The target is the L-amino acid N-acyltransferase YncA from Streptomycetaceae, and the starting design is a 75-residue minibinder. Every structure and binding effect here is computed, not measured.

Target sequence: MMRIRAMTEADAAVVSAIRIGGWRSAYVGMVPQDYLDAMDPVEETKRRREWFVQSAGRVHNLVAEEADGAGAGTVVGWASFGPYRGEETEAATGELYALYVRPERIGTGVGRLLTAEVIRRSAELGRSRLALWVLTGNARARRFYAAAGFSPDGATATESYDGTPVEEMRYIRGLG

Starting design: MTKEEYLELRDELYALAREYREAFHKDKKEIEKKIRAVMAKIAEYAEENGSEEAEDTLFDAWQYALADDRGAKRF

This is the structural model for those sequences.
């Protein structure tokens, strides 16, 4: 089964691979293909490792790893969370920054376990609510977060990927 | 470095971070080099002055630009 544990610096490469794989699987047709194809695991690992070290104590990272069987020790999912990044009217808002699961493990409960642990740890850190941003066109992710108790609150934002605008929506969940 | 010089570098860093996010992927490496150069100067200021505000500037800019996490944002 799955074990959720804190990421270590040694996980930077596998986490980068999971993130890139998640983007290439989830965002086909939403983010330009040339952008997805240009993602570089060597460069991402380098920046991820640096960020992991520099953000210690502020940004929290969890990995899901197989606990038994032939695949024991294999990292199959990653989540990152911490303080809300934007302007906030409620001081105790946390944010789920990223949640990715290896494509072959989607629909097997890994994302649910990671999300539950993020929620639990965010509450333990004293957050009153948890925010996230999800691509408006990503129906699977929106259903997933709704099932986890998040709801859209009406906030939107637009990101540009190689000149292509991509809309995101904010989802909020109370903690407590 | 004076506080006024730091504030100018902070404004420059924020502008570069926005430029990085909006840039075509092929152009991001050059912008990243500029970001890192400005961050190094701000880091010297932060250490010399014990400035928590400058450390927060470095954290925020890195998170916004270089961490580049999706599904959750924003600056």
């Amino acid at each position: 089964m799955m074990r959720i544990r804190a990421m270590t610096e040694a996980d930077a490469a596998v986490v980068s691979a999971i993130r890139i794989g998640g983007w290439r699987s989830a965002y086909v047709g939403m983010v330009p293909q040339d952008y997805l194809d240009a993602m570089d695991p060597v460069e991402e690992t380098k920046r991820r490792r640096e960020w992991f070290v520099q953000s210690a104590g502020r940004v929290h990272n969890l990995v899901a790893e197989e606990a038994d069987g032939a695949g024991a020790g294999t990292v199959v999912g990653w989540a990152s969370f911490g303080p809300y990044r934007g302007e906030e009217t409620e001081a105790a808002t946390g944010e789920l920054y990223a949640l990715y699961v290896r494509p072959e493990r989607i629909g097997t409960g890994v994302g649910r376990l990671l999300t539950a642990e993020v929620i639990r740890r965010s509450a333990e850190l004293g957050r009153s609510r948890l925010a996230l941003w999800v691509l408006t066109g990503n129906a699977r992710a929106r259903r997933f977060y709704a099932a986890a108790g998040f709801s859209p609150d009406g906030a939107t934002a637009t990101e540009s990927y190689d000149g292509t605008p991509v809309e995101e929506m904010r989802y909020i969940r109370g903690l407590g | 470095m004076t506080k006024e010089e730091y504030l100018e570098l902070r404004d420059e860093l924020y502008a570069l971070a926005r430029e990085y996010r909006e840039a075509f992927h092929k152009d991001k490496k050059e912008i990243e080099k500029k970001i890192r150069a400005v961050m190094a100067k701000i880091a010297e200021y932060a250490e010399e002055n014990g400035s928590e505000e400058a450390e927060d500037t470095l954290f925020d800019a890195w998170q916004y630009a270089l961490a580049d996490d999706r599904g959750a944002k924003r600056f």

The binder's third helix lays Phe59, Trp62, Gln63 and Ala67 around target Trp51. Salt bridges link binder Arg21, Glu32, Arg36 and Asp56 to target Glu159, Arg47, Glu50 and Arg58, respectively, and a tail follows from binder Asp68. Each round mutates the binder and is compared with the incumbent, the best design so far.

Problem 1. Helix 3's Phe59 rests against target Trp51, Ser55, Arg58 and Val59. The tail's Arg70 meets target Trp23 and Tyr27 and pairs with Glu159 and Glu168. Before I order p.Phe59Ile with p.Arg70Glu, do they hurt predicted binding?

Solution. Yes, predicted binding suffers, and the pose shifts. Ile59 keeps only target Trp51 and Arg58, while Glu70 loses the salt bridges. Reduced packing, charge reversal or both could be responsible.

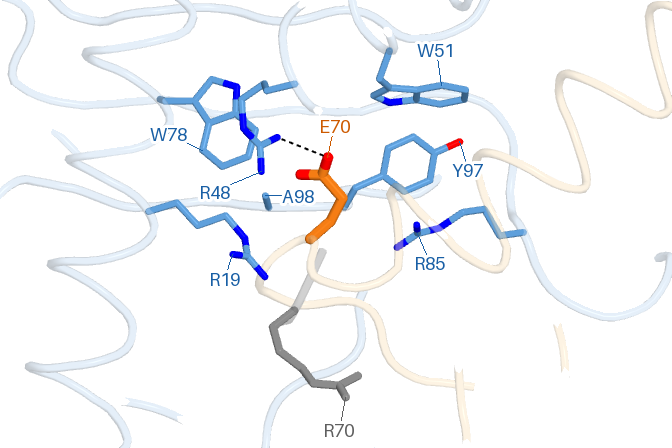
p.Arg70Glu near target Arg19, Arg85 and Tyr97, with the old side chain gray, the new one orange and target residues blue. Dashes in these pictures mark polar contacts in a single prediction; the text goes by what most predictions agree on, which may be fewer bonds.

Problem 2. Trp62, in helix 3, lies against target Glu50, Trp51 and Gln54. Is it true that p.Trp62Tyr would leave binding unaffected?

Solution. No, predicted binding drops sharply. The variant cannot be placed reliably on the target, so there are no contacts to explain why.

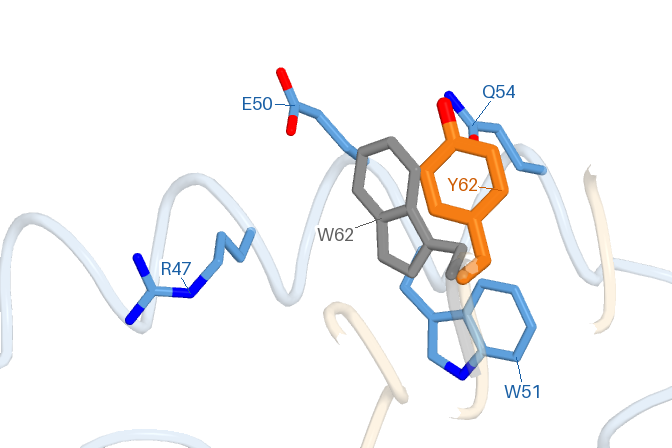
p.Trp62Tyr, laid onto the incumbent's pose, with target Arg47, Glu50, Trp51 and Gln54.

Problem 3. The tail's Ala72 only grazes target Arg85 and Trp133. Would you keep p.Ala72Ser or drop it?

Solution. Either way; predicted binding hardly shifts, and the incumbent stays. Ser72 hydrogen-bonds to the backbone of target Leu96 and Trp133, perhaps merely replacing bonds to water.

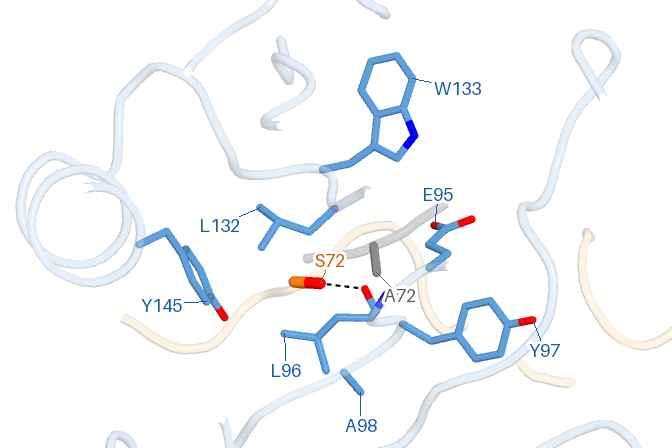
p.Ala72Ser with target Leu96, Leu132 and Trp133.

Problem 4. Beside Trp62 and its patch at target Glu50, Trp51 and Gln54, binder Gln63 touches target Trp51 and Arg85 and hydrogen-bonds to Tyr97. Does p.Trp62Arg with p.Gln63Leu bind better or worse?

Solution. Worse; predicted binding drops. Arg62 hydrogen-bonds to target Gln54 but leaves Glu50, and Leu63 keeps its neighbours without the hydrogen bond. Losing either the ring or the amide might matter.

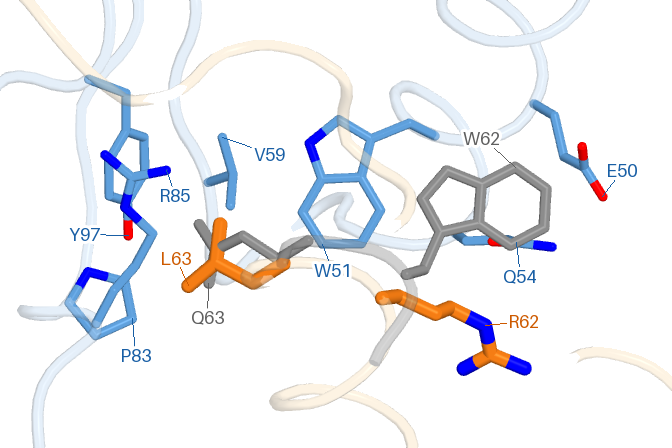
p.Gln63Leu and p.Trp62Arg with target Trp51, Gln54, Arg85 and Tyr97.

Problem 5. Glu32, in helix 2, forms a salt bridge with target Arg47. What's the verdict on p.Glu32Gln?

Solution. Unfavourable, with much weaker predicted binding. Gln32 scarcely reaches the arginine. Since glutamine is similar in size, the missing charge is the likely cause.

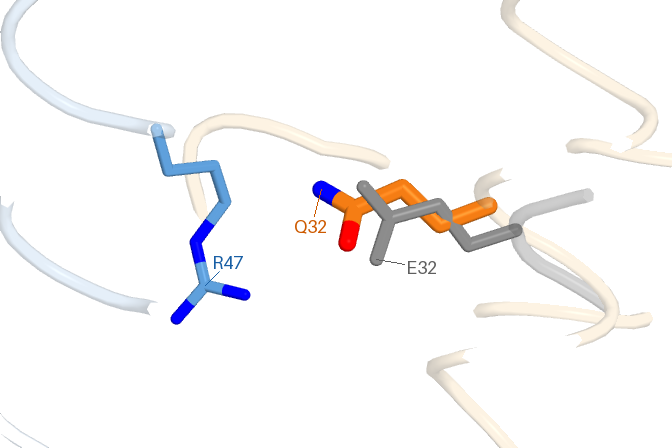
p.Glu32Gln with target Arg47.

Problem 6. The tail's Lys73 just brushes target Arg85 and Tyr97. Before p.Lys73Asn goes on the order sheet, does it hurt predicted binding?

Solution. No, it is predicted to help, and the variant becomes the incumbent. Asn73 rests against target Tyr27 and hydrogen-bonds to it. A short, neutral amide probably settles here more easily than a long, positive chain near an arginine.

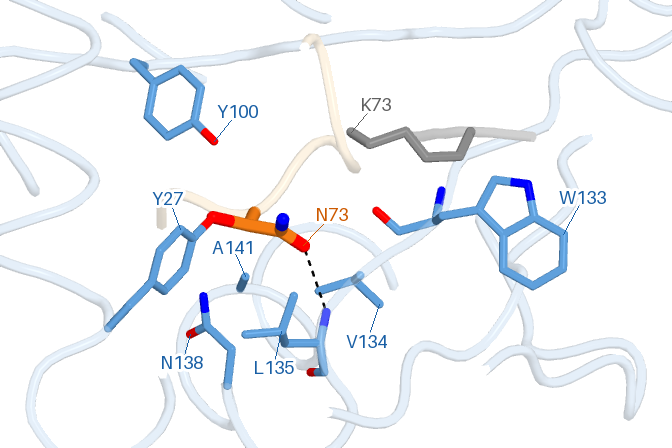
p.Lys73Asn, with the old binder laid onto the new pose, among target Tyr27, Tyr100 and Asn138.

Problem 7. Gln63 sits among target Trp51, Arg85 and Tyr97, hydrogen-bonding to the tyrosine. Would p.Gln63Phe leave binding unaffected?

Solution. No, predicted binding falls. Phe63 also reaches target Val59, but the extra packing apparently cannot repay the lost hydrogen bond.

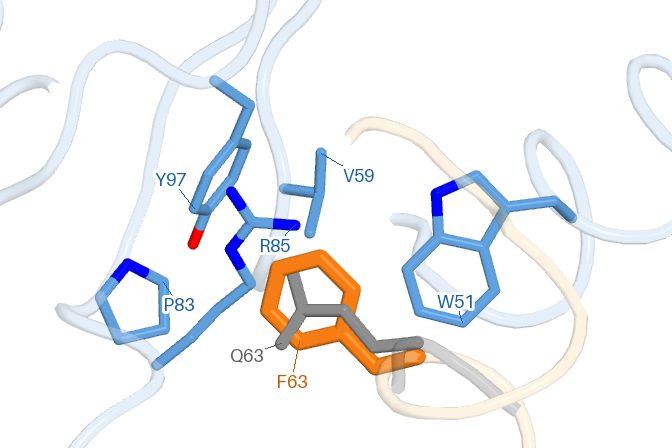
p.Gln63Phe with target Trp51, Val59, Arg85 and Tyr97.

Problem 8. Arg21, in helix 1, pairs with target Glu159. Would you keep p.Arg21Met or drop it?

Solution. Drop it; predicted binding suffers badly. Met21 only skims target Ser160. Methionine is long but uncharged, which suggests that the salt bridge is what counts.

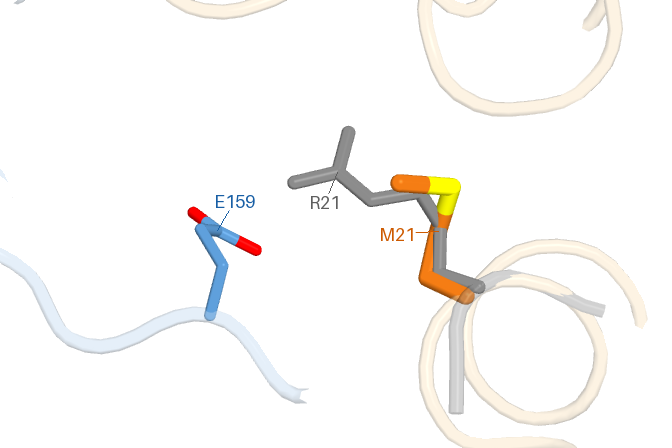
p.Arg21Met with target Glu159.

Problem 9. Gln63 hydrogen-bonds to target Tyr97, while the tail's Asp68 holds target Arg19 by a salt bridge and a backbone hydrogen bond. Is binding better or worse with p.Gln63Phe and p.Asp68Glu?

Solution. Much worse, by prediction. Phe63 behaves as before, and Glu68 keeps the backbone bond but loses the salt bridge. The drop exceeds that for p.Gln63Phe alone, so the longer acid probably adds harm by misplacing its charge.

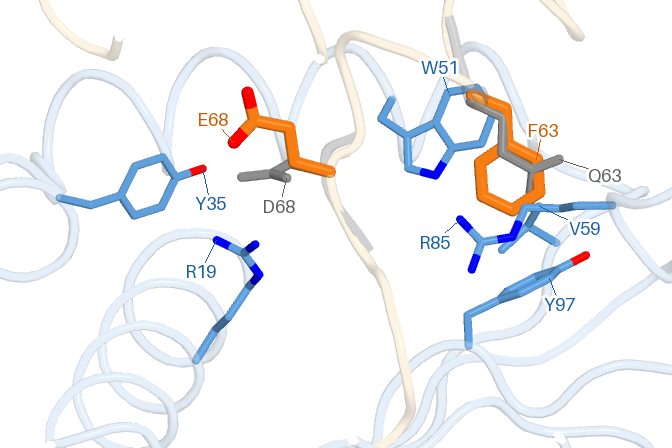
p.Gln63Phe and p.Asp68Glu with target Arg19, Trp51 and Tyr97.

Problem 10. Ala67, in helix 3, touches target Trp51, and the terminal Phe75 nestles against target Leu99, Val101 and Phe144. What's the verdict on p.Ala67Gly with p.Phe75Ile?

Solution. Unfavourable, with weaker predicted binding. Neither new residue stays in contact with the target. Both shed nonpolar surface, and glycine may loosen the helix, but their shares cannot be separated.

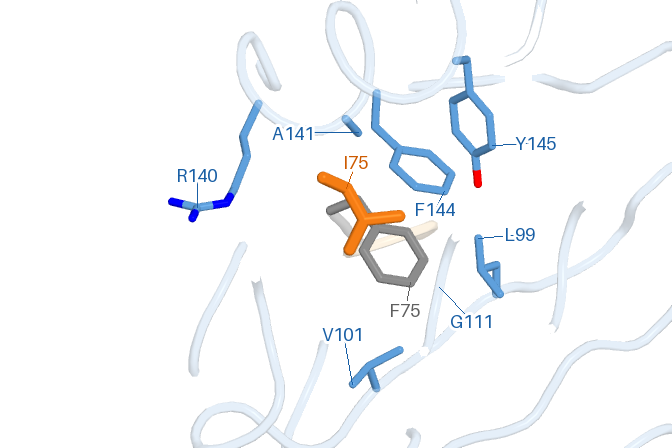
p.Phe75Ile with target Leu99, Val101 and Phe144.

Problem 11. The tail's Asp69 pairs with target Arg48 and hydrogen-bonds through its backbone to Arg85. Before I order p.Asp69Glu, does it hurt predicted binding?

Solution. No, the prediction is essentially neutral, and the incumbent stays. Glu69 gives up both bonds and leans on target Tyr97. A new hydrogen bond from binder Arg70 to target Tyr35 may help compensate.

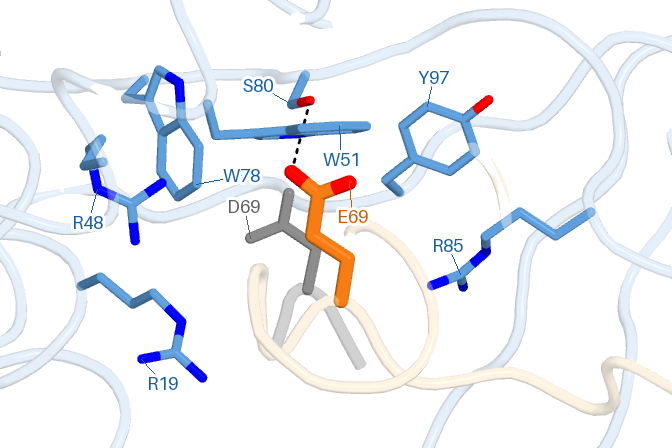
p.Asp69Glu with target Arg48, Arg85 and Tyr97.

Problem 12. The tail's Gly71 lies loosely near target Tyr97, Tyr100 and Trp133. Is it true that p.Gly71Thr would leave binding unaffected?

Solution. Yes, predicted binding is essentially unaffected, so it is not adopted. Thr71 hydrogen-bonds to the backbone of target Tyr97 and Trp133 and touches Leu132 and Tyr145. Binder Arg70 also approaches the like charge of target Arg85, possibly cancelling the gain.

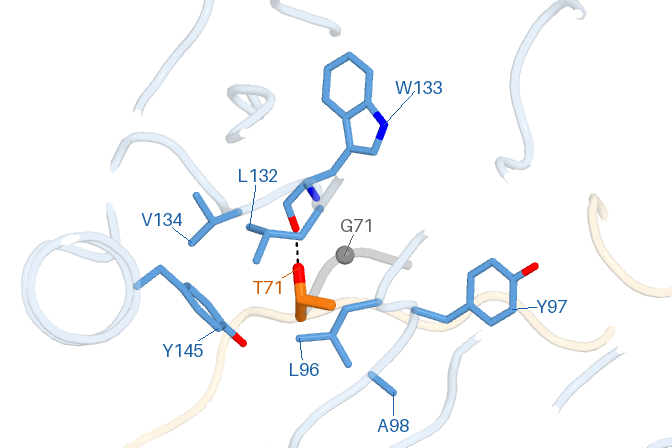
p.Gly71Thr with target Tyr97, Leu132, Trp133 and Tyr145.

Problem 13. Trp62 covers target Glu50, Trp51 and Gln54. The tail's Arg74 touches target Ala26 and Tyr100, close to the positive Arg140. Would you keep or drop p.Trp62Tyr with p.Arg74Val?

Solution. Keep the pair; predicted binding improves, giving a new incumbent. Tyr62 hydrogen-bonds to target Glu50 and the Arg47 backbone, still touching Trp51 and Gln54. Val74 meets target Leu99 and Phe144, plausibly replacing repulsion with hydrophobic packing. Neither earns sole credit, and p.Trp62Tyr fared badly alone in the starting design, so its effect seems to depend on context.

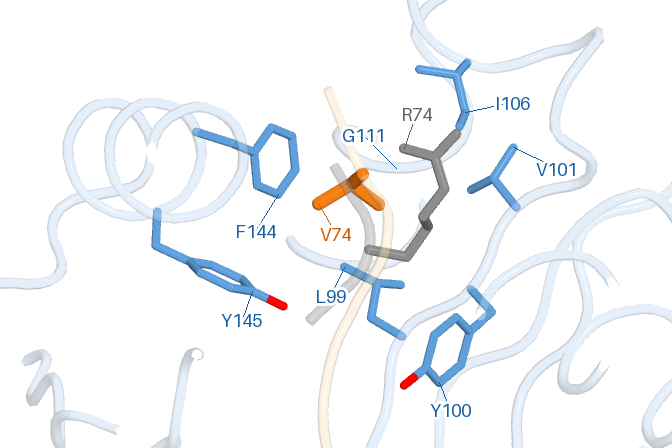
p.Arg74Val with target Leu99, Tyr100 and Phe144.

Problem 14. In this incumbent, Gln63 touches target Trp51 and Arg85 and still hydrogen-bonds to Tyr97. Does p.Gln63Phe now bind better or worse?

Solution. Worse; predicted binding drops. Phe63 again loses the hydrogen bond and reaches target Val59, which binder Phe59 no longer touches. The ring may be crowding its neighbour too.

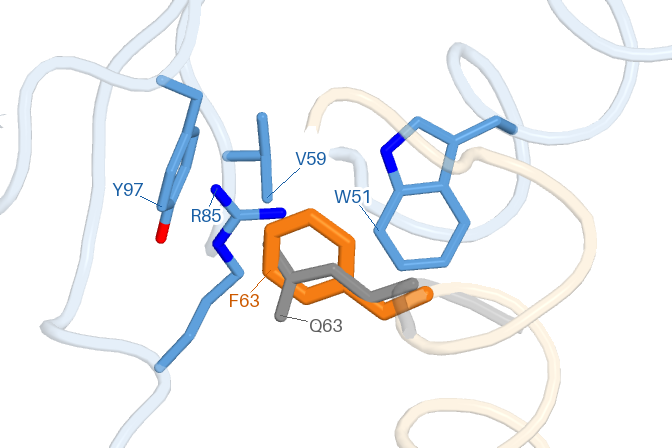
p.Gln63Phe with target Trp51, Val59, Arg85 and Tyr97.

Problem 15. Gln63 bonds to target Tyr97, and Asp69 engages target Arg48, Trp78 and Arg85. What's the verdict on p.Gln63Phe with p.Asp69Glu?

Solution. Unfavourable, with weaker predicted binding. Glu69 keeps the Arg48 salt bridge this time and trades the bond to target Arg85 for one to Ser80. Phe63 lacks the Tyr97 bond and, given the previous round, could account for the loss by itself.

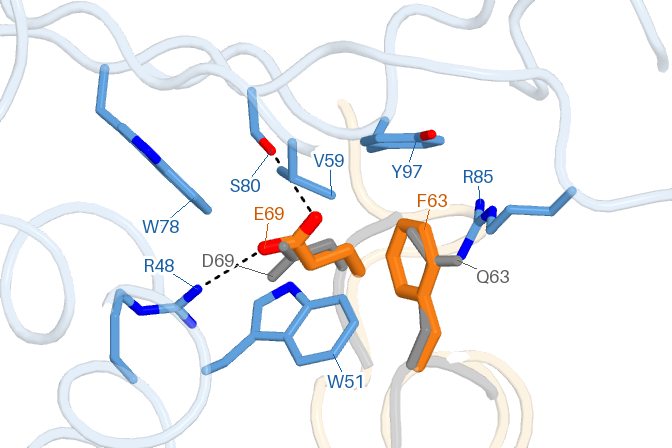
p.Asp69Glu and p.Gln63Phe with target Arg48, Trp78, Ser80 and Tyr97.

Problem 16. Ala67 touches target Trp51, and Gly71's backbone now hydrogen-bonds to target Tyr97, Leu99 and Tyr100. Before I order p.Ala67Pro with p.Gly71Thr, do they hurt predicted binding?

Solution. Yes, predicted binding suffers greatly. Pro67 still meets target Trp51, but Thr71 exchanges those bonds for contacts with target Tyr27 and Trp133, and binder Ala72 loses its bond to Tyr100. Proline may distort the helix end, or threonine, tolerated earlier, may not fit this more closely bonded tail.

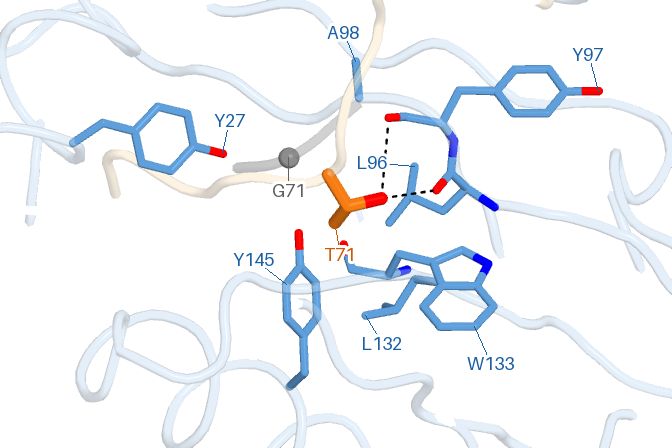
p.Gly71Thr with target Tyr27, Tyr97 and Trp133.

Problem 17. Leu58, in helix 3, makes only glancing contact with target Gln54. Would p.Leu58Thr leave binding unaffected?

Solution. Yes, predicted binding is about the same, and the incumbent stays. Thr58 is just as peripheral, which probably explains the tolerance.

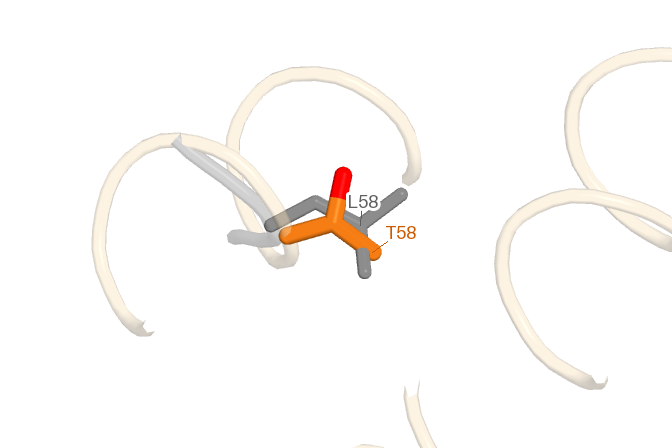
p.Leu58Thr, with no target residue close enough to be drawn.

The best design overall comes from round 13 and carries p.Trp62Tyr, p.Lys73Asn and p.Arg74Val. It is predicted to bind far better than the start, with a confidently modelled interface.

Final design: MTKEEYLELRDELYALAREYREAFHKDKKEIEKKIRAVMAKIAEYAEENGSEEAEDTLFDAYQYALADDRGANVF

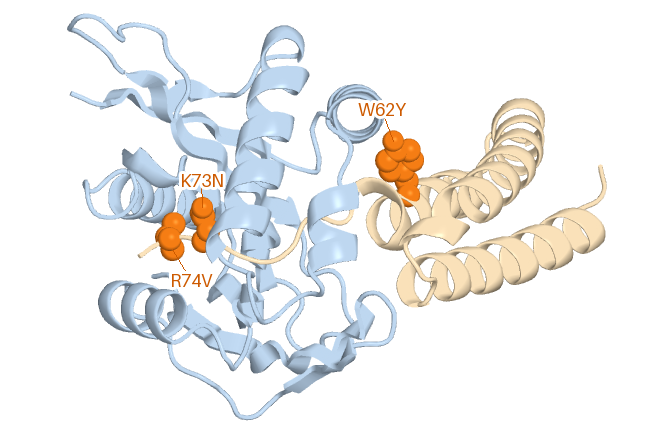
The whole final complex, with the target pale blue, the binder pale orange and side chains that differ from the start as orange spheres.

Against this target, the predictions favour well-placed charges: binder Arg21 for target Glu159, Glu32 for Arg47, and the short Asp68 for Arg19. Around target Trp51 they favour binder Phe59, Ala67 and an aromatic residue at 62, though these are mostly tested in paired mutations and tyrosine succeeds only alongside Asn73 and Val74. Position 63 is best left as a glutamine that can hydrogen-bond to target Tyr97.

In the tail, the favoured design lets the backbone of Arg70, Gly71 and Asn73 pair with the target strand at Tyr97 and Leu99. A small neutral amide suits position 73, and hydrophobic Val74 and Phe75 meet target Phe144. Binder positions 58, 69 and 72 tolerate the substitutions tried, without gain. The predictions argue against neutralising position 21 or 32, lengthening Asp68, putting phenylalanine at 63, or combining proline at 67 with threonine at 71.